# Redesigning a minibinder against an archaeal Roadblock/LAMTOR2 domain

The surface we are covering consists of a helix, the loop after it and an exposed β-strand, all on an archaeal Roadblock/LAMTOR2 domain-containing protein. Our 87-residue minibinder lays its first helix against the target's helix and pairs its fourth strand with the target's strand.

Here is the target: MLERTMAPLVKIPGVRSVALFEGDGFVIYRSHEDATNHDNQMGHWTTSLEASAHSEQLTFILEDGTVMLRRGKRLNMTVHCAPNTNLGEVRKTLESCHNLLHNLN

And here is the starting binder: MKSKLILAGKELNVSIEDTRKDSDGRDVFSLKIFPSKGETIPKEAVLDLARIFSDVDLTIRLPNPKKILVIFEDVPADEEYINRVLN

Predicted complex (target, then binder):
């Protein structure tokens, strides 16, 4: 069920991983295994939403890729992308997936 | 205006940059964060920015280890807001 809902985001060329996690960082869905690189590990980036009191969306554009995070009421989302990924498409699709998950938030 | 921040245990310089117009034609400011000459910025520094600017949506660019650009997405950042947060 979650895999079907997240599939449009996972299929975007350049998207490396997608995850859903709770406010404490517990991951309930992951599209791919965590990377061995510390900077790309899911837990590394989810702490940014724990540190932020009120931000709804955070985007980190790095030389080796982009990380997007979106806060939900109960479930948060993160997407890791390669460089040159169409970030507008990712952002639009992320919002669509967020809205479909509204009943789980 | 020039200020300092400690990010990931490292003291970095901050300047307010002139920025683009938003969709309504208002000026939107961004911040440039940069190290002392000869130094680099650890990637972990970007995570502290979510804590410091915890009430706005951010796009944070680290295009190379010498510069962070912070773009405020959902509130027009002005000099007064930025000075309040940095001070």
């Amino acid at each position: 069920m979650l895999e079907r809902t997240m599939a449009p985001l996972v299929k975007i060329p350049g998207v490396r991983s997608v995850a859903l996690f709770e406010g404490d960082g517990f991951v309930i869905y992951r599209s791919h295994e965590d990377a061995t690189n510390h900077d790309n590990q899911m837990g590394h980036w989810t702490t940014s939403l724990e540190a932020s009191a009120h931000s709804e969306q955070l985007t980190f554009i790095l030389e080796d890729g982009t990380v997007m995070l979106r806060r939900g009421k109960r479930l948060n989302m993160t997407v890791h992308c390669a460089p040159n990924t169409n970030l507008g498409e990712v952002r639009k699709t992320l919002e669509s997936c967020h809205n479909l998950l509204h009943n789980l938030n | 205006m020039k200020s300092k921040l400690i990010l990931a245990g490292k003291e970095l310089n901050v300047s307010i940059e002139d920025t683009r117009k938003d969709s309504d034609g208002r000026d939107v400011f961004s911040l440039k964060i940069f190290p002392s000459k000869g130094e680099t910025i650890p990637k972990e520094a970007v995570l502290d920015l979510a804590r410091i600017f915890s009430d706005v949506d951010l796009t944070i660019r680290l295009p190379n280890p010498k510069k962070i650009l912070v773009i405020f997405e959902d509130v027009p950042a002005d000099e007064e807001y930025i000075n309040r947060v940095l001070n």

Nothing here is measured: the structures are computed, and every effect on binding is a judgement drawn from a prediction model's score for the interface. In each round, a script makes replacements in the best binder so far, which we call the parent sequence.

## Round 1

We begin with Ala50Leu, Pro76Phe and Glu80Asp, and the variant ranks higher. In the binder's first helix, Ala50 reaches only target Ser48, whereas leucine also meets target Ala51, Ser52 and Leu58. Binder Leu47 and Arg51 gain contacts too, although Lys43 loses its salt bridges to target Asp39 and Asp64. Positions 76 and 80, in a loop and the second helix, make no lasting contact, so better hydrophobic filling at 50 is the likeliest explanation. All three replacements enter the parent sequence.

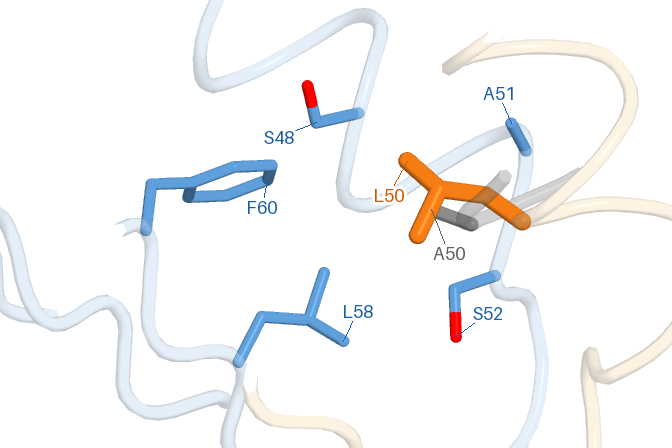
Ala50Leu beside target Ser48, Ala51, Ser52 and Leu58, with the old side chain gray, the new one orange and target residues blue. In every panel, a dashed line is a polar contact in that particular model; the discussion ignores those that don't recur across predictions.

## Round 2

Arg51Asp with Asp57Glu ranks far lower. In the parent sequence, helix residue Arg51 rests against target Ala51, and loop residue Asp57 hydrogen-bonds to the backbone of target Glu56 and Gln57. The variant cannot be placed reliably. Glutamate may overshoot those backbone groups, though the charge reversal at 51 could also matter.

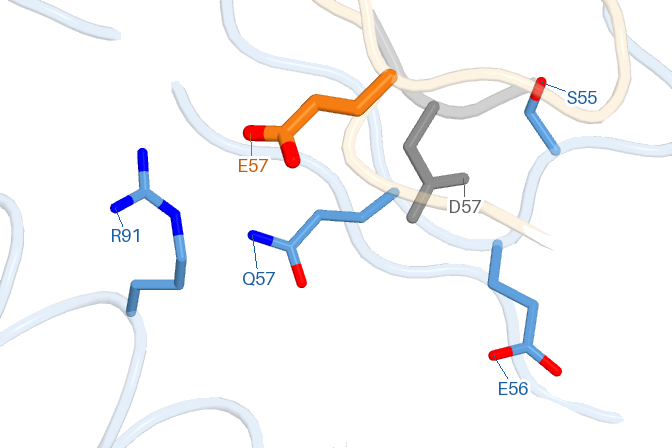
Asp57Glu near target Ser55, Glu56, Gln57 and Arg91.

## Round 3

Asp55Asn, Asp57Tyr and Thr59Asp together are far inferior by the score. Binder Asp55, in the loop, only grazes target His54, but strand residue Thr59 lies against target Thr59 and Ile61. With no trustworthy complex, we can only infer that losing the carboxylate at 57, or putting one beside a hydrophobic isoleucine, is costly.

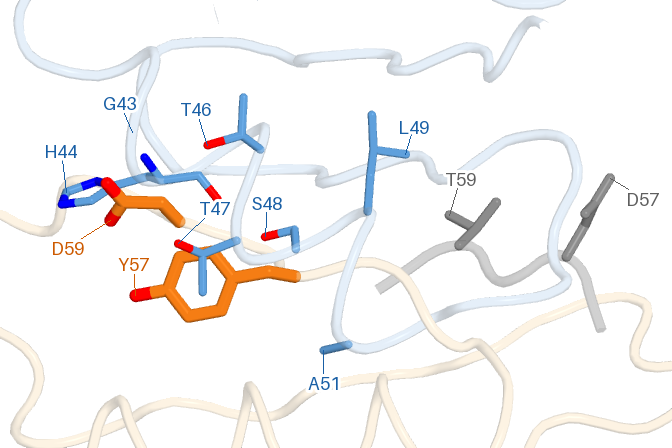
Asp57Tyr and Thr59Asp, overlaid on the earlier pose, with target His44, Thr47, Ser48 and Ala51.

## Round 4

Now take Arg51Lys, Leu69Thr and Val70Ser, which rank far lower. Lysine keeps the contact with target Ala51. Binder positions 69 and 70, in the fifth strand, previously make no stable contact; now Thr69 meets target Ala35, and binder Arg26 and Ile68 gain hydrogen bonds. These gains don't explain the drop. Making two hydrophobic strand residues polar may disturb the binder's own fold.

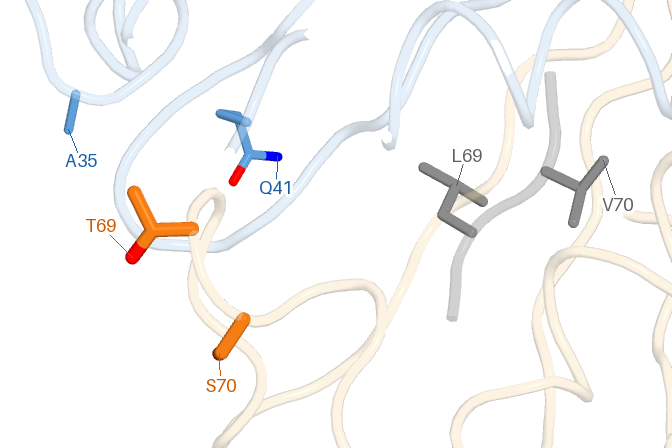
Leu69Thr and Val70Ser with target Ala35 and Gln41, the old binder overlaid on the new pose.

## Round 5

Val46Ile and Arg51Lys, both in the first helix, give a variant that is superior by the score. Isoleucine brushes target Phe60 as valine does, and lysine meets target Ala51 as arginine does, so the contacts leave the gain unexplained. Both replacements join the parent sequence. Lysine's presence here suggests that round 4's trouble lies at 69 or 70.

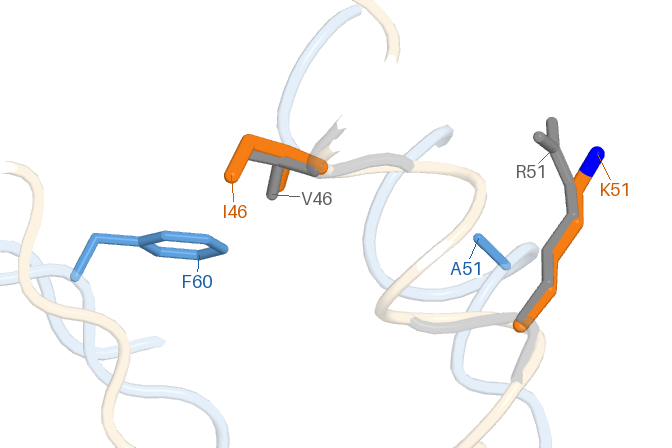
Arg51Lys and Val46Ile with target Ala51 and Phe60.

## Round 6

With Thr59Ile and Asn83Lys, the design ranks far lower. Binder Thr59 normally touches target Thr59 and Ile61, while Asn83, in the second helix, makes no persistent contact. Isoleucine keeps threonine's branching but drops its hydroxyl. The variant's placement is uncertain, so we cannot apportion the loss.

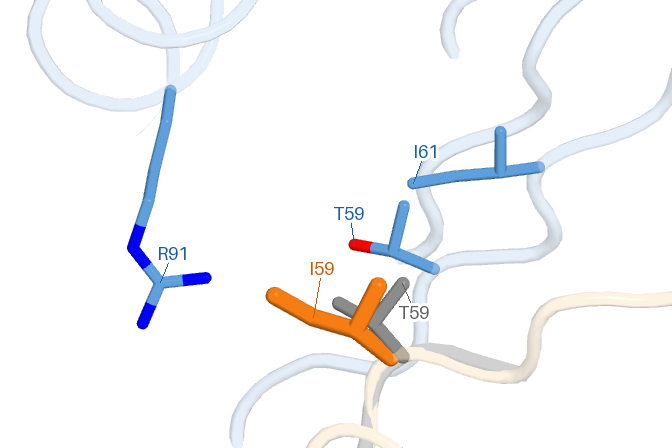
Thr59Ile near target Thr59, Ile61 and Arg91.

## Round 7

Thr59Ile returns, this time with Pro65Thr, and ranks lower. Isoleucine retains the contacts with target Thr59 and Ile61, and binder loop position 65 has no regular partner either way. The contacts give no reason for the decline, though two losses sharing this replacement hint that threonine suits the strand better.

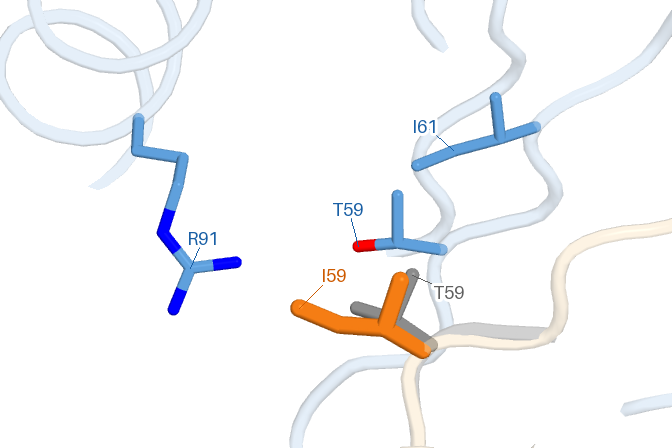
Thr59Ile alongside target Thr59, Ile61 and Arg91.

## Round 8

Next come Leu58Ile and Ile60Thr, a pair far inferior by the score. Binder Leu58 and Ile60 supply backbone hydrogen bonds to the target's strand, and Ile60 also leans on target Phe60. No dependable arrangement emerges. Backbone bonds survive only if the side chains fit, and threonine probably offers that aromatic ring too little hydrophobic surface.

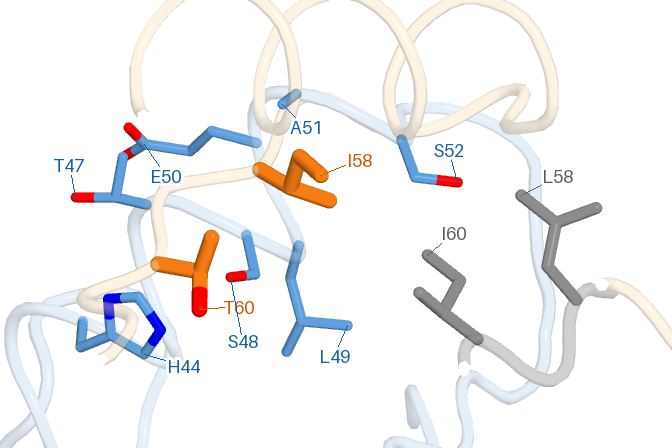
Leu58Ile and Ile60Thr, overlaid on the earlier pose, with target His44, Thr47, Ser48 and Ala51.

## Round 9

Lys51Tyr, Asp55Asn and Ile60Val rank far below the parent sequence. Its Lys51 touches target Ala51, Asp55 skims target His54 and Ser55, and Ile60 meets target Phe60. The variant adds a ring, removes a charge and trims a methyl group. The model cannot settle its position, and no single cause stands out.

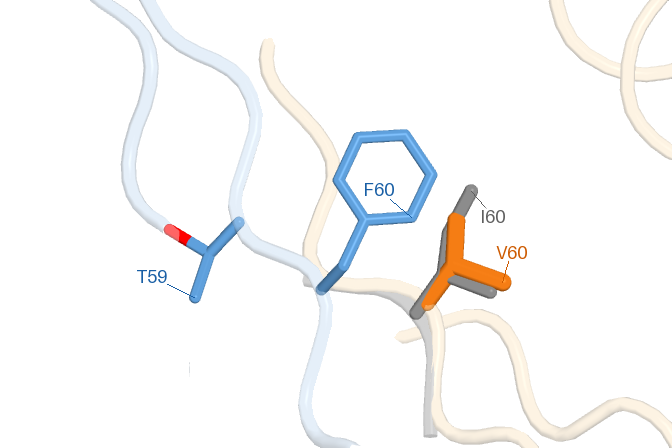
Ile60Val with target Thr59 and Phe60.

## Round 10

The combination of Ser54Val, Asp57Asn and Arg61Glu ranks far lower. Binder Ser54 ordinarily forms backbone hydrogen bonds with target His54 and Ser55, and strand residue Arg61 lies along target Ile61. Asparagine would remove Asp57's like-charge encounter with target Glu56, yet the docking becomes unreliable. Branched valine may strain the loop, and asparagine may accept hydrogen bonds less well.

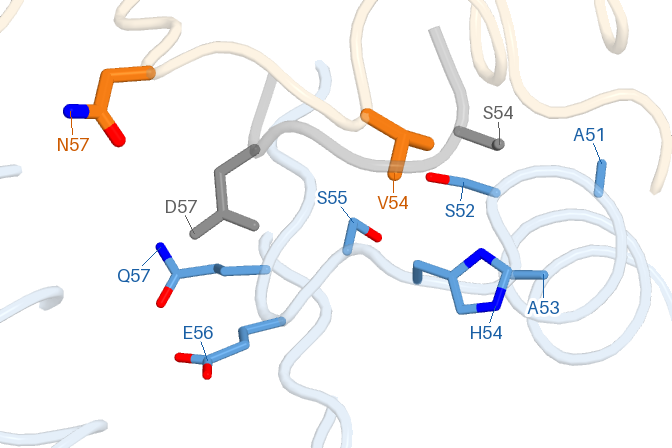
Asp57Asn and Ser54Val, overlaid on the earlier pose, with target Ser52 through Gln57.

## Round 11

For Leu47Trp, Lys51Tyr and Ile60Met, the result is inferior by the score. Helix residue Leu47 touches target Thr47; tryptophan adds target His44 and Ser48, hydrogen-bonding to the serine. Tyrosine, however, only grazes target Ala51, while methionine preserves the strand pairing and the contact with target Phe60. Notice that a broader footprint need not improve predicted binding.

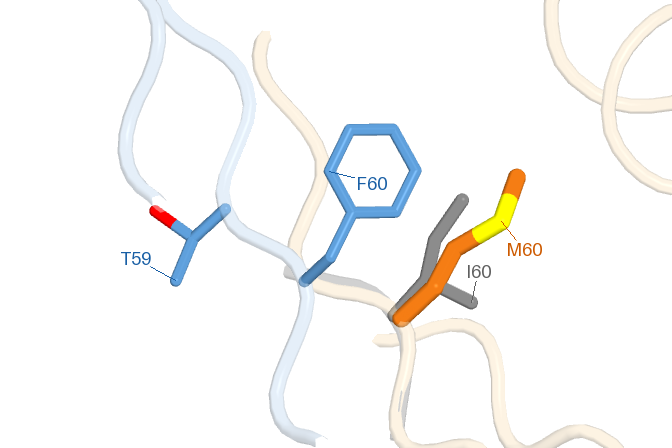
Ile60Met with target Thr59 and Phe60.

## Round 12

Asp55Asn, Val56Ile and Ile60Val look conservative, and they rank far lower. Binder loop positions 55 and 56 keep their light touches on target Ser52, His54 and Ser55, and Val60 keeps the strand bonds and its contact with target Phe60. The contacts don't account for this, but round 9 also includes Asp55Asn and Ile60Val, making both suspect.

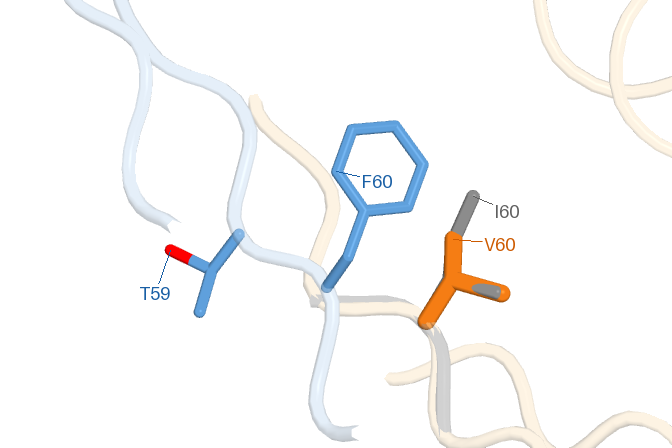
Ile60Val next to target Thr59 and Phe60.

## Round 13

Pair Asp57Tyr with Glu73Lys, and the variant is far inferior by the score, with no credible placement. Tyrosine removes the carboxylate that bonds to the backbone of target Glu56 and Gln57. Binder loop residue Glu73 just reaches target Arg91, so lysine could introduce repulsion there.

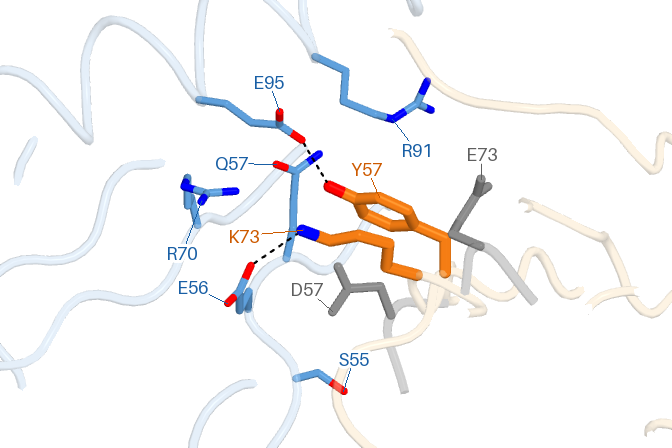
Asp57Tyr and Glu73Lys with target Glu56, Gln57, Arg91 and Glu95.

## Round 14

Ile46Arg plus Phe53His ranks far lower. Binder Ile46 and loop residue Phe53 have only glancing contacts, with target Phe60 and Ser52 respectively, yet the modelled complex becomes doubtful. Both replacements trade a hydrophobic side chain for a polar one, which may weaken the binder's core.

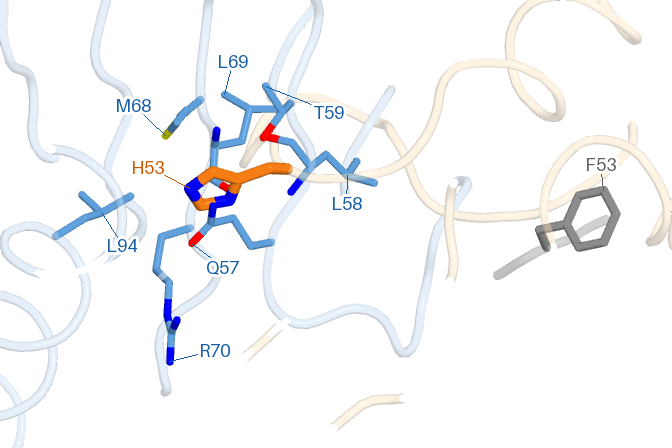
Phe53His, overlaid on the earlier pose, with target Gln57, Leu58, Thr59 and Arg70.

## Round 15

A variant carrying Leu50Phe and Thr59Ala falls far below the parent sequence in rank. Binder Leu50 nestles among target Ser48, Ala51, Ser52 and Leu58, where a rigid ring may not fit. Alanine would give up much of threonine's reach toward target Thr59 and Ile61. Lacking a reliable structure, we cannot separate these possibilities.

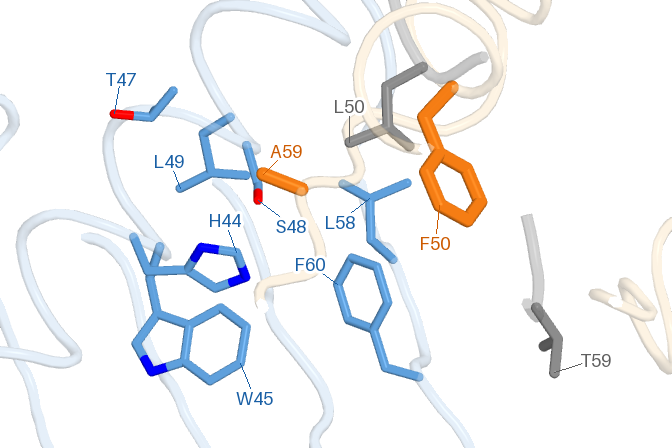
Leu50Phe and Thr59Ala, overlaid on the earlier pose, with target Ser48, Leu58 and Phe60.

## Round 16

Leu50Glu and Asp57Glu prove far inferior by the score, and the binder's position is again unresolved. One glutamate would bury a charge beside target Ala51 and Leu58. The other lengthens the side chain that bonds to the target's loop backbone, near the acidic target Glu56. Either could be disruptive.

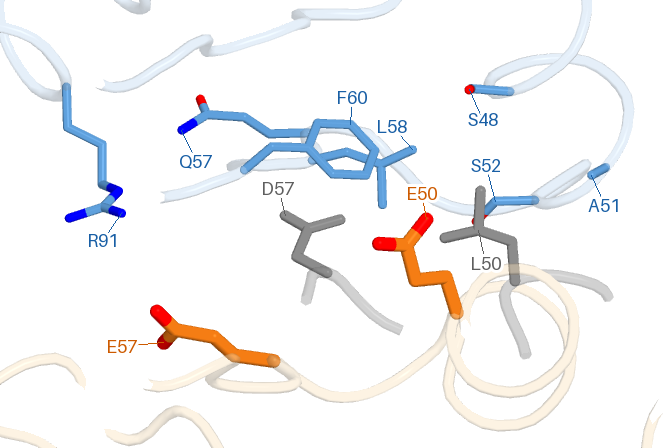
Leu50Glu and Asp57Glu, overlaid on the earlier pose, with target Ser48, Ala51, Gln57 and Leu58.

## Round 17

Here we have Lys51Glu, Asp55Tyr and Leu58Ser, ranking far lower. The parent sequence uses these positions to touch target Ala51, skim target His54 and Ser55, and pair with target Thr59. The variant finds no convincing fit. As in round 2, position 51 turns acidic, and serine may also support the strand less well than leucine.

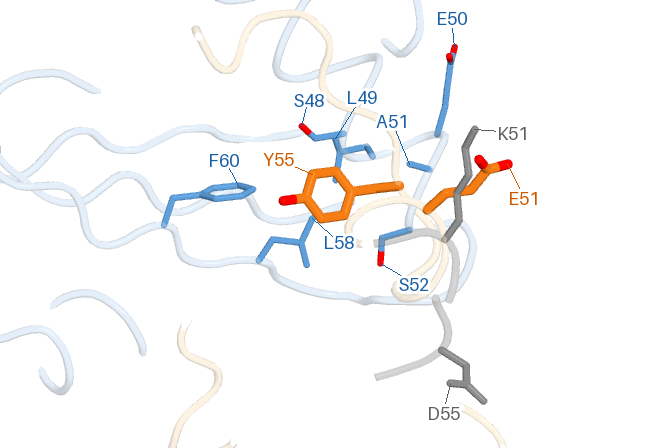
Asp55Tyr and Lys51Glu, overlaid on the earlier pose, with target Ser48, Ala51, Ser52 and Leu58.

## Round 18

Asp57Tyr, Leu58Asp and Arg61Ile likewise rank far lower. Together they alter the link to target Glu56 and Gln57, the residue pairing with target Thr59 and the side chain on target Ile61. The complex is too uncertain to read, but aspartate is generally a poor strand former and probably cannot stand in for leucine.

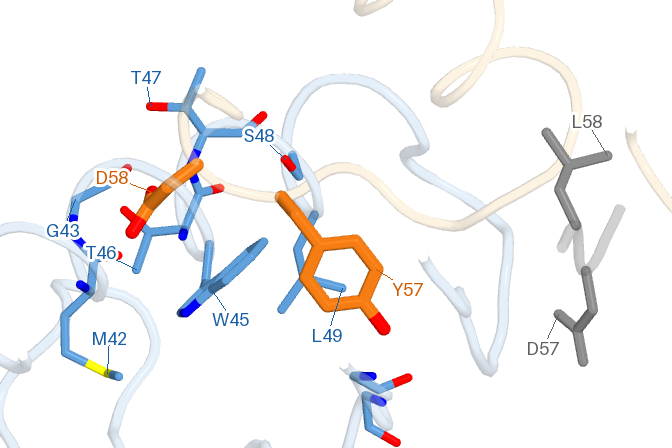
Asp57Tyr and Leu58Asp, overlaid on the earlier pose, with target Trp45, Thr46, Ser48 and Leu49.

## Round 19

Phe53Val, Leu62Met and Glu73Arg, all in binder loops, are far inferior by the score. Valine loses the light touch on target Ser52. Methionine keeps the backbone bond to target Ile61 but no longer lies against target Leu62, and arginine brings positive charge near target Arg91. Binder Ile46 and Leu50 settle onto target Phe60 and Asp55 gains a hydrogen bond, but Ser54 loses its backbone bonds to the target's loop. The losses apparently outweigh the gains.

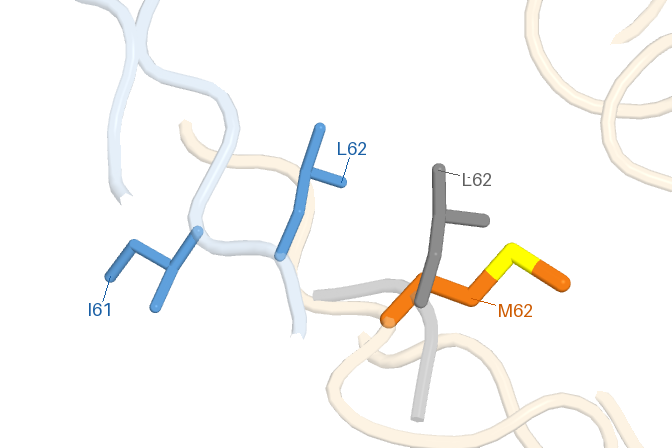
Leu62Met with target Ile61 and Leu62.

## What this target wants

The best design comes from round 5 and carries Val46Ile, Ala50Leu, Arg51Lys, Pro76Phe and Glu80Asp. It ranks far higher than the start, and its interface is predicted with confidence.

Its sequence is: MKSKLILAGKELNVSIEDTRKDSDGRDVFSLKIFPSKGETIPKEAILDLLKIFSDVDLTIRLPNPKKILVIFEDVFADEDYINRVLN

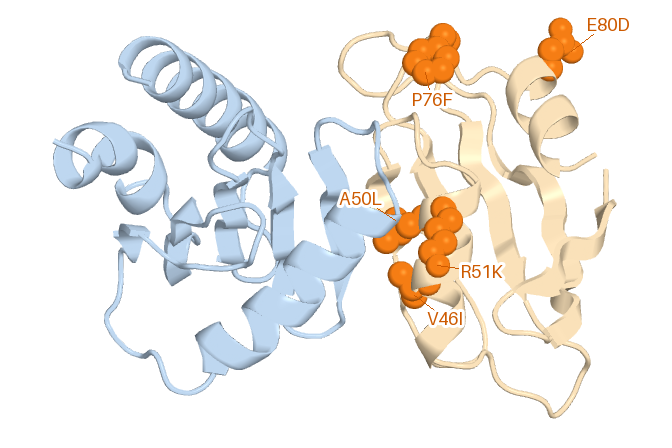
The final complex, with the target pale blue, the binder pale orange and side chains that differ from the start as orange spheres.

Because replacements always come in groups, preferences at single positions remain inferences. On the binder's helix, the predictions favor a medium hydrophobic side chain at 50, with leucine filling the space by target Ser48, Ala51, Ser52 and Leu58. Around it they favor Ile46, Leu47 against target Thr47, and a long basic residue at 51 over target Ala51.

In the binder's loop, they favor Ser54 and the short carboxylate of Asp57, both hydrogen-bonded to the target's backbone. Along the strand, they favor Leu58, Ile60 and Leu62 for backbone pairing, with the latter two covering target Phe60 and Leu62, while Thr59 and Arg61 lie against target Ile61.

The predictions argue against charge or an aromatic ring at binder position 50, acids at 51, any tested substitute for Asp55 or Asp57, smaller or polar residues at 58 and 60, and positive charge facing target Arg91. Above all, they favor keeping the paired strand intact, with well-fitted hydrophobic side chains beside it.